Biochemist: The target is a ferredoxin from Paenibacillus mucilaginosus: MITLKGRQGSKTVEPETGFTIVDMALKHGVEWGFSCLRGTCSRCRCQVVEGAEHLSAPTDEELDNLGDEEIEEGFRLGCQATVRSAGAVTIVHKPYF

The starting binder is a nanobody, numbered sequentially rather than by an antibody scheme: QVQLVESGGGLVQAGDSLRLSCAASGRTSSIRALGWFRQAPGKERERVASINTLSGGTDYADSVKGRFTISRDNAKRTLYLQMNTLKPEDTAVYYCAAAYYYEGLYWGQGTQVTVSS

Folding the sequences together gives this model.
Amino acid sequence: MITLKGRQGSKTVEPETGFTIVDMALKHGVEWGFSCLRGTCSRCRCQVVEGAEHLSAPTDEELDNLGDEEIEEGFRLGCQATVRSAGAVTIVHKPYF
Amino acid sequence: QVQLVESGGGLVQAGDSLRLSCAASGRTSSIRALGWFRQAPGKERERVASINTLSGGTDYADSVKGRFTISRDNAKRTLYLQMNTLKPEDTAVYYCAAAYYYEGLYWGQGTQVTVSS
Repeated sequence: MITLKGRQGSKTVEPETGFTIVDMALKHGVEWGFSCLRGTCSRCRCQVVEGAEHLSAPTDEELDNLGDEEIEEGFRLGCQATVRSAGAVTIVHKPYF
Repeated sequence: QVQLVESGGGLVQAGDSLRLSCAASGRTSSIRALGWFRQAPGKERERVASINTLSGGTDYADSVKGRFTISRDNAKRTLYLQMNTLKPEDTAVYYCAAAYYYEGLYWGQGTQVTVSS
């Protein structure tokens, strides 16, 4: 189960392999910011507080926009991070703005 | 702490252009995002434009895309908002904002922009 904590509320949903975090938030009605979907605007920035092993590896775009320090702290771009396996995951939407 | 001071607001006619400036001082080297917000009377403060300080990536509210441009001059520690083709709906107090990666938002005091029809 994946817990998506958006700005206006959270939902715990079944993982869907291959979906981005933004895709899952949109599908399940969790308010999640995004704009470009290419990993350049940082509106979808979030922090993985549990279950990072069930998500895809950070992309080059995530490294460029967040940097190594944020990646090490569990920050991701929700339009880049995808679900790759089932398991407990908790993700909090944390845009800069 | 960062200090942010906006300037460049004023009274203009619809169709005019203005450029807003935001001077940043204090702790600026670890800021991860800079942006412009605005608040019209009786409305909530809304994001207008933002720029990522690592990548230079920009983002704009739909209502200003194609008309407004955010940019910055790192040497002068100054953030800009070029506002073209202004409309009465753009009337608001405009705020400069800065975000650090672990902390909340820091705001300037705002500059008034009034667009008459």

Where does it sit?

Structural biologist: It covers the target's aromatic tail, Y96 and F97, an acidic stretch from D64 to E73, and nearby C41, R43, R45 and F75. The structures and all effects on binding come from computation, not experiment. Each round alters the template, meaning the best design so far.

Biochemist: What does L54→R do in CDR2?

Structural biologist: Computed binding is essentially unchanged. Leucine rests against the target's L66, while arginine hydrogen-bonds to that residue's backbone and forms a salt bridge with E69. The new polar contacts may only offset the lost hydrophobic one. The template stays.

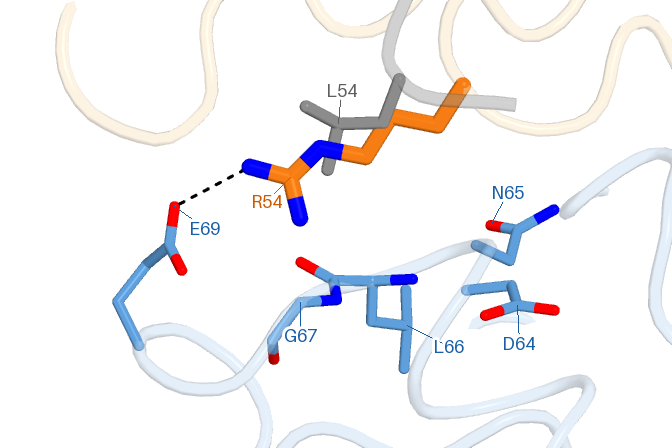
L54→R near the target's L66 and E69, with the old side chain gray, the new one orange and target residues blue. Dashes in these pictures mark polar contacts in a single prediction; only those that persist from model to model count as bonds in the text.

Biochemist: And L34→A + S50→I + Y102→R?

Structural biologist: The set is predicted to be neutral and is dropped. Position 34 in CDR1 only grazes the target's F97, and 50 in CDR2 packs against it either way. In CDR3, R102 trades tyrosine's hydrogen bond to the target's E73 and packing on E73 and F75 for a salt bridge with E73.

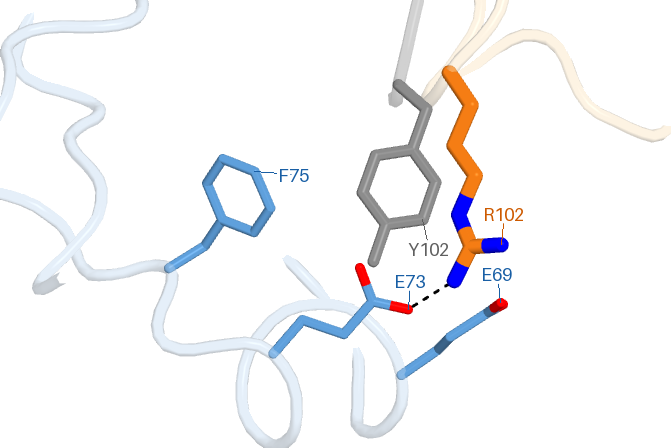
Y102→R with the target's E69, E73 and F75.

Biochemist: What about G57→N + Y100→F + L105→P?

Structural biologist: Computed binding goes up, and this becomes the template. In CDR2, N57 packs on the target's T40 and hydrogen-bonds to N65, where glycine offered little. In CDR3, F100 merely brushes the target's Y96, and P105 keeps leucine's contact with F97. Binder residues N52 and D59 each lose a hydrogen bond. Asparagine's contacts are a plausible cause of the gain, but no swap is isolated.

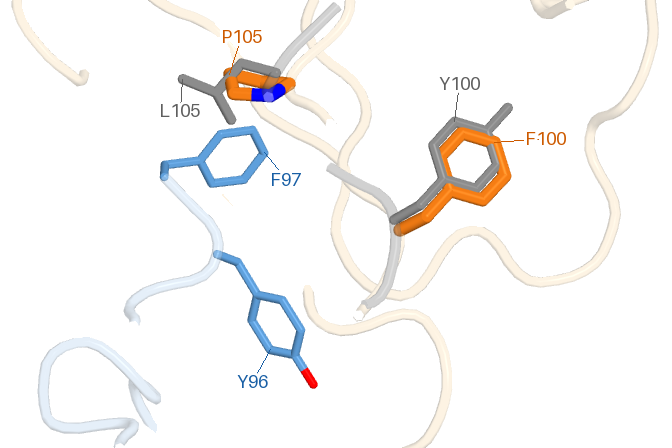
L105→P and Y100→F with the target's Y96 and F97.

Biochemist: How does L54→R fare on this template?

Structural biologist: It leaves computed binding level and is not kept. Arginine now lies against the target's D64 and G67 instead of L66, with no salt bridge. Its shifting placement suggests it has no strongly preferred partner.

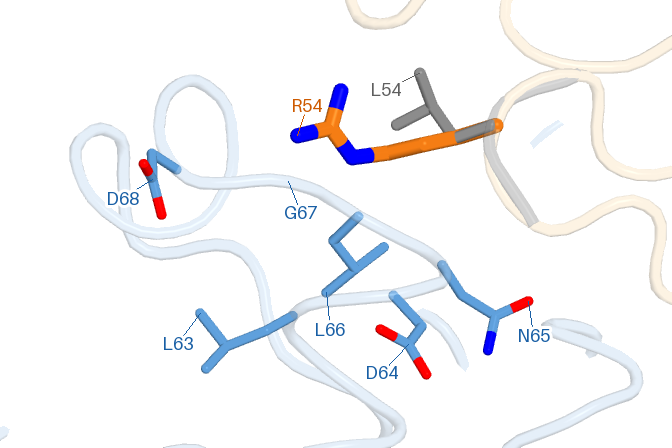
L54→R beside the target's L63 to D68.

Biochemist: What happens with S50→V?

Structural biologist: It is predicted to boost binding and is carried forward. Both side chains touch the target's F97, so the gain probably reflects a better match, with a small hydrocarbon replacing a hydroxyl against the ring. The similar isoleucine brought no gain earlier, but it came with two other swaps.

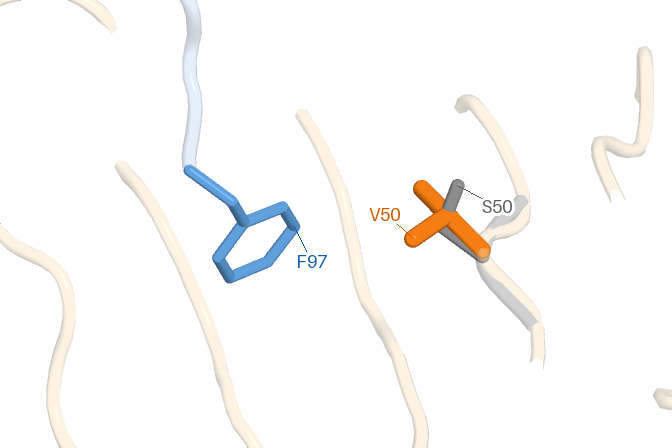
S50→V with the target's F97.

Biochemist: And Y101→M in CDR3?

Structural biologist: That is computed to be favorable, so it joins the template. Methionine keeps the backbone hydrogen bond to the target's R45 and the packing on E69, E70 and F75, giving up a hydrogen bond to E69 but adding contact with E73. A flexible chain may fit among the glutamates' carbon stems better than a rigid ring. Elsewhere, the binder's Y102 gains a hydrogen bond to the target's Q47, and R32 in CDR1 exchanges its E69 salt bridge for a hydrogen bond to the L66 backbone.

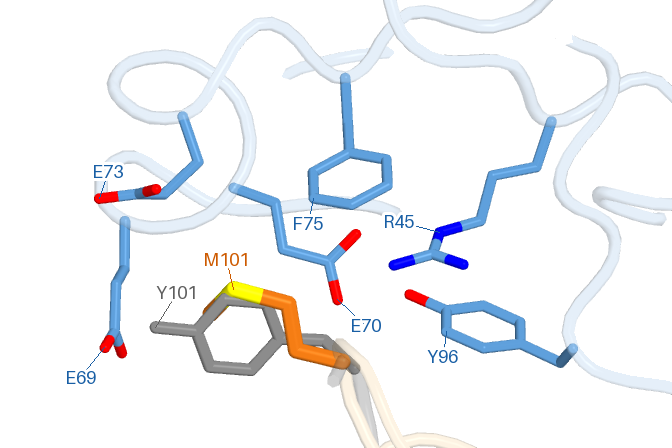
Y101→M among the target's R45, E69, E70, E73 and F75.

Biochemist: What does F100→W give?

Structural biologist: No real change in computed binding, so phenylalanine stays. Even the larger ring only skims the target's R45 and Y96.

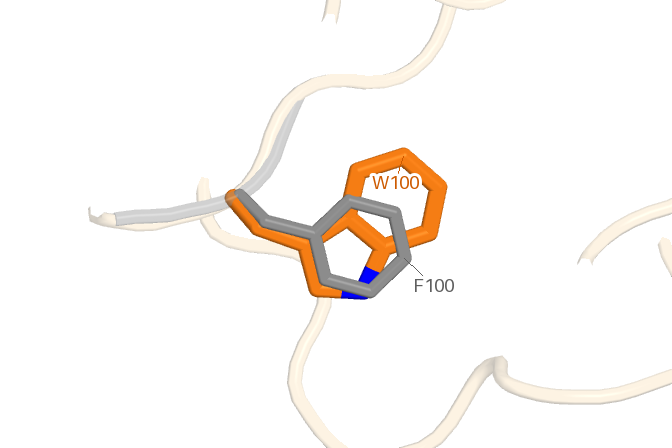
F100→W, with no target residue close enough to be drawn.

Biochemist: And V50→R?

Structural biologist: Computed binding goes down, and valine is retained. Arginine still reaches the target's F97, but the binder's framework R47 loses its packing on the target's R43. A long, positive side chain likely suits neither the aromatic ring nor a neighborhood already holding two arginines.

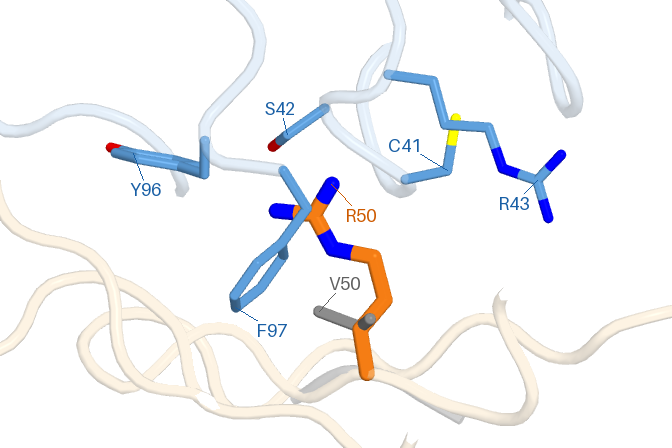
V50→R near the target's R43 and F97.

Biochemist: How about Y102→I?

Structural biologist: The prediction is neutral, and the template stands. Isoleucine still packs on the target's F75 but loses the hydrogen bonds to Q47 and E73, which suggests they contribute little.

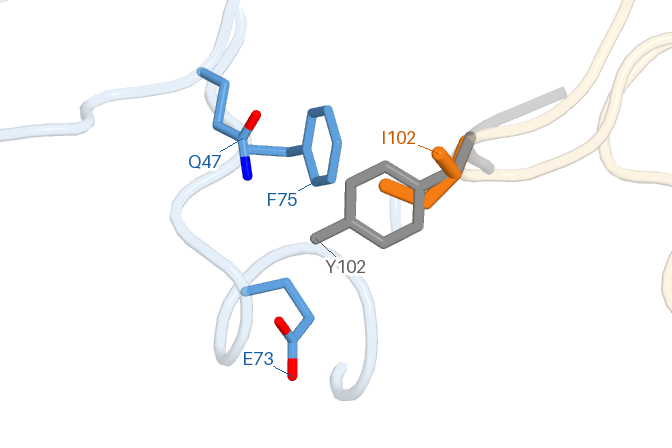
Y102→I with the target's Q47, E73 and F75.

Biochemist: And Y102→N?

Structural biologist: Computed binding holds steady, so tyrosine stays. Asparagine also touches the target's F75 without making either hydrogen bond, so a polar side chain seems as acceptable as a greasy one.

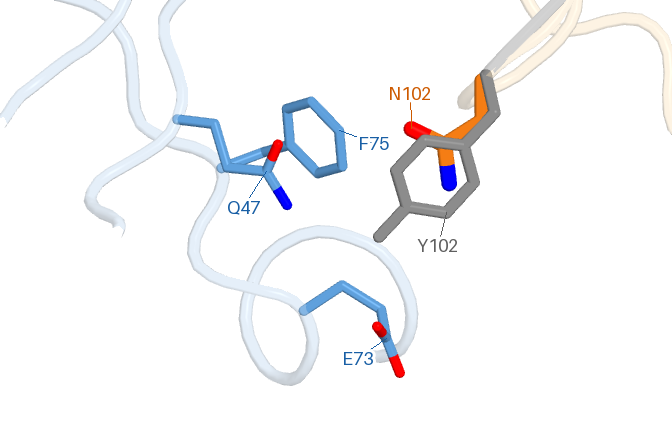
Y102→N with the target's Q47, E73 and F75.

Biochemist: What comes of S55→F in CDR2?

Structural biologist: It is predicted to diminish binding and is discarded. Serine packs on the target's N65 and hydrogen-bonds to it, whereas phenylalanine loses both contacts and lies against D64. A bulky, nonpolar ring is probably a poor partner for this polar patch.

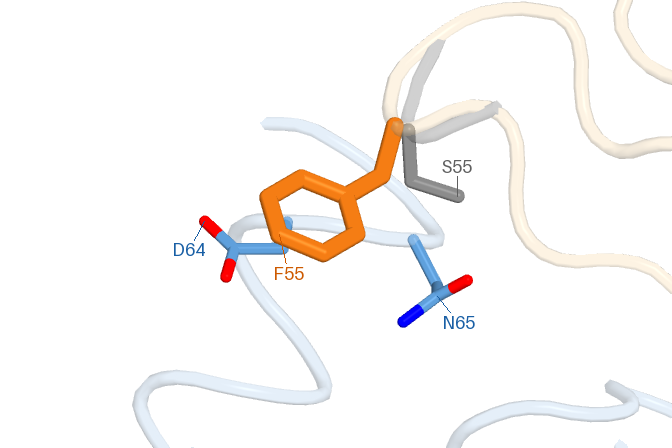
S55→F with the target's D64 and N65.

Biochemist: What about N57→G + M101→Y + Y102→D?

Structural biologist: Computed binding goes down sharply, and the template is unchanged. Glycine gives up the hydrogen bond to the target's N65 and most contact with T40. Y101 no longer packs on E69 or E73, reversing a helpful swap. D102 loses Q47, E73 and F75, perhaps repelled by the acidic surface. The three effects cannot be separated.

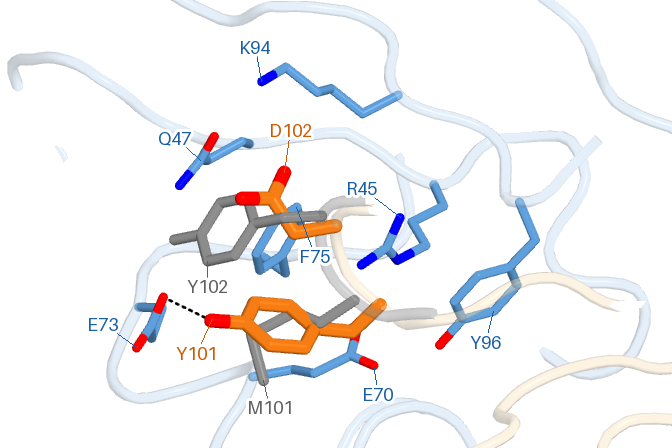
M101→Y and Y102→D near the target's R45, E70, E73, F75 and K94.

Biochemist: And F100→L?

Structural biologist: It makes no appreciable difference to computed binding and is left out. Leucine, like phenylalanine, hardly reaches the target's Y96.

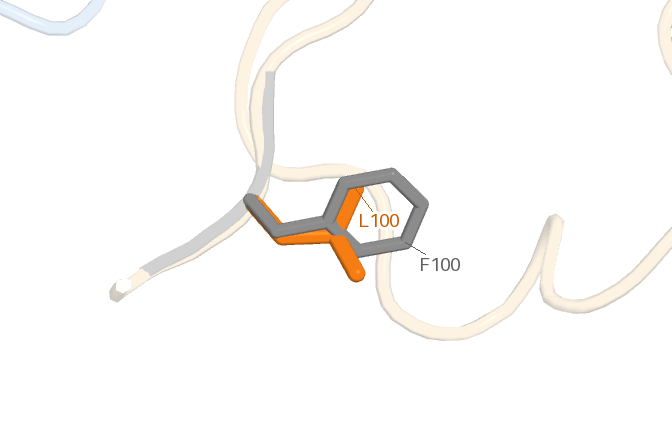
F100→L, with no target residue close enough to be drawn.

Biochemist: What does Y102→V do?

Structural biologist: Computed binding stays about the same, as does the template. Valine makes no stable target contact, so even the packing on the target's F75 looks dispensable at this position.

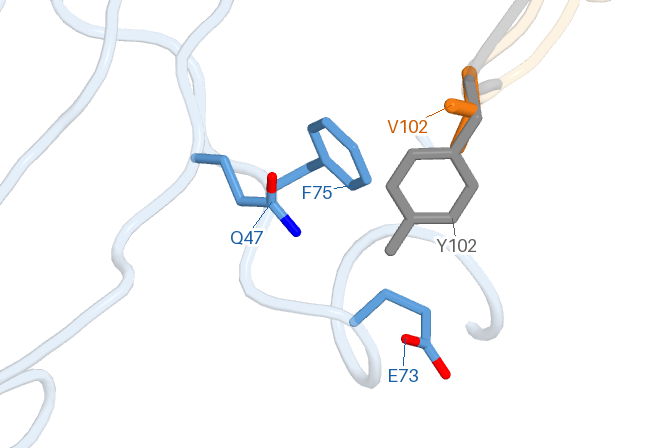
Y102→V with the target's Q47, E73 and F75.

Biochemist: And F100→Y?

Structural biologist: This is computed to be neutral and is not adopted. Tyrosine only grazes the target's R45 and Y96. Since it restores the starting residue, the earlier three-swap gain more likely came from position 57, 105 or both.

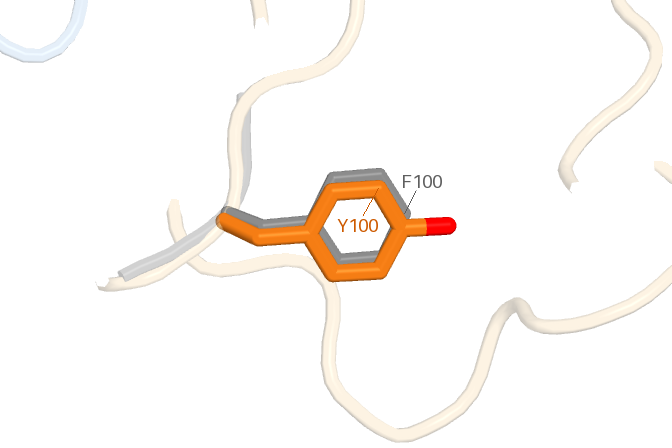
F100→Y, with no target residue close enough to be drawn.

Biochemist: How does R32→S + L54→R + Y102→I fare?

Structural biologist: Predicted binding barely moves, and the template stays. S32 hydrogen-bonds to the target's E70 and still packs on Y96, but loses the E70 salt bridge and the bond to the L66 backbone. R54, replacing a leucine now hardly in contact, picks up both, so one arginine may stand in for the other. I102 keeps only F75.

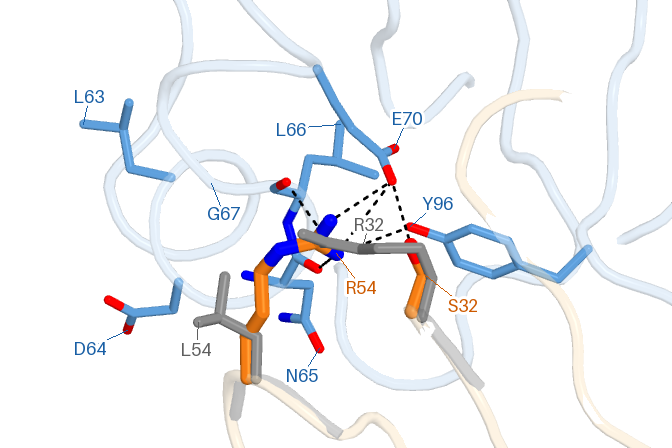
L54→R and R32→S near the target's N65, L66, E70 and Y96.

Biochemist: What about R32→G + L34→I + D59→V?

Structural biologist: The combination is computed to be unfavorable and is dropped. Glycine loses the target's L66 and E70 and nearly all contact with Y96, while position 34 remains marginal. In CDR2, V59 still packs on the target's C41 but lacks aspartate's salt bridge to R43. Either missing charge pair could matter.

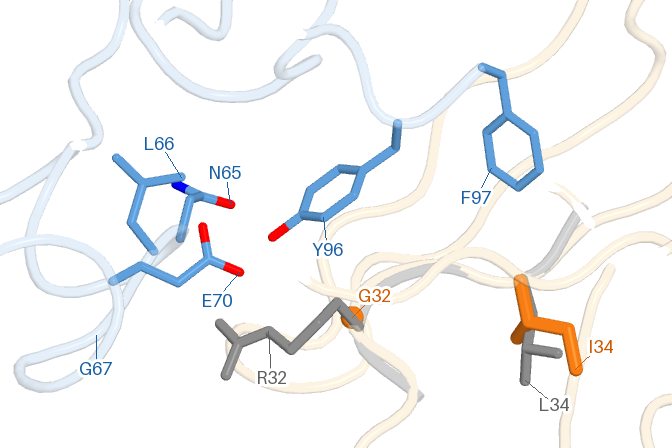
R32→G and L34→I near the target's L66, E70, Y96 and F97.

Biochemist: And R32→L + D59→I + Y102→L?

Structural biologist: These are predicted to diminish binding greatly, so none is kept. L32 packs on the target's E70 and Y96, I59 on C41 and R43, and L102 on F75, but their salt bridges and hydrogen bonds are gone. Packing apparently cannot replace the charge pairs, though the contacts don't clearly explain why this drop exceeds the previous one.

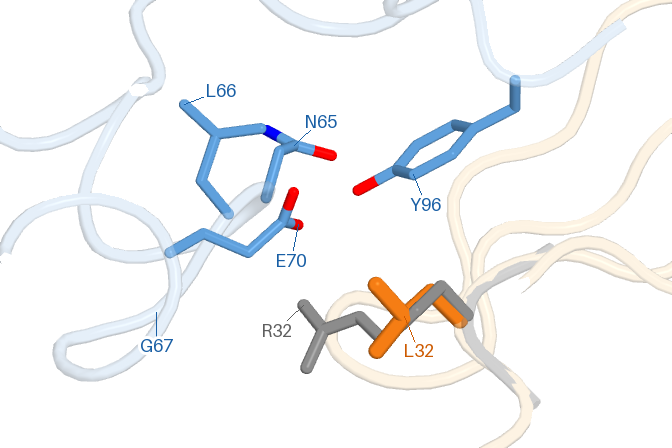
R32→L near the target's L66, E70 and Y96.

Biochemist: What happens with V50→Q + A97→D + A99→R?

Structural biologist: Computed binding goes down steeply, and the set is rejected. The variant has no reliable predicted placement, so its contacts are unknown. In the template, V50 and the two CDR3 alanines all touch the target's F97, and larger polar or charged side chains plausibly spoil that pocket.

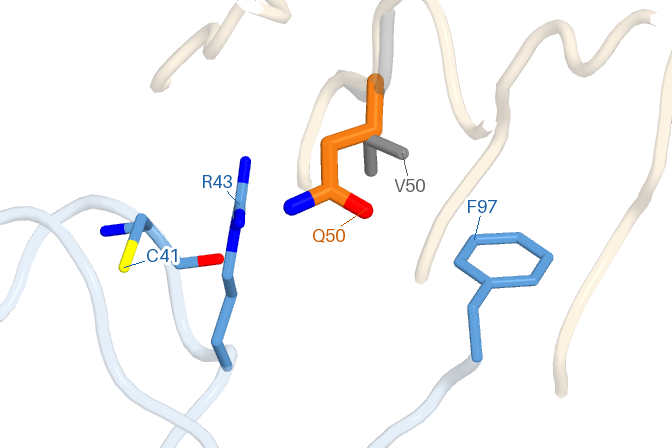
V50→Q, with the variant laid onto the earlier design's pose, near the target's C41, R43 and F97.

Biochemist: Which design comes out best overall?

Structural biologist: The one carrying S50→V + G57→N + Y100→F + Y101→M + L105→P. Its computed binding is far above the start's, and its interface is confidently predicted: QVQLVESGGGLVQAGDSLRLSCAASGRTSSIRALGWFRQAPGKERERVAVINTLSGNTDYADSVKGRFTISRDNAKRTLYLQMNTLKPEDTAVYYCAAAFMYEGPYWGQGTQVTVSS

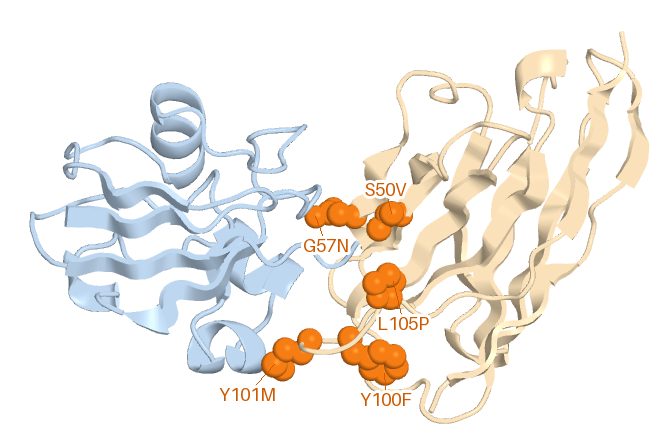
The final complex, with the target pale blue, the binder pale orange and side chains that differ from the start as orange spheres.

Biochemist: So what does this target want from a binder?

Structural biologist: The predictions favor a nonpolar pocket around the target's F97, formed by the binder's A33, F37, V50, A97, A99 and P105. They favor methionine over tyrosine at 101, against the target's glutamates and F75, and small polar residues at 55 and 57 that hydrogen-bond to its N65. They also support keeping a binder arginine paired with the target's E70 and an aspartate at 59 paired with its R43, although that evidence comes from combined swaps.

Binder positions 54, 100 and 102 look tolerant, with aspartate at 102 a possible exception. The predictions argue against long or charged side chains in the F97 pocket, a bulky ring at 55, and giving up both salt bridges for nonpolar residues.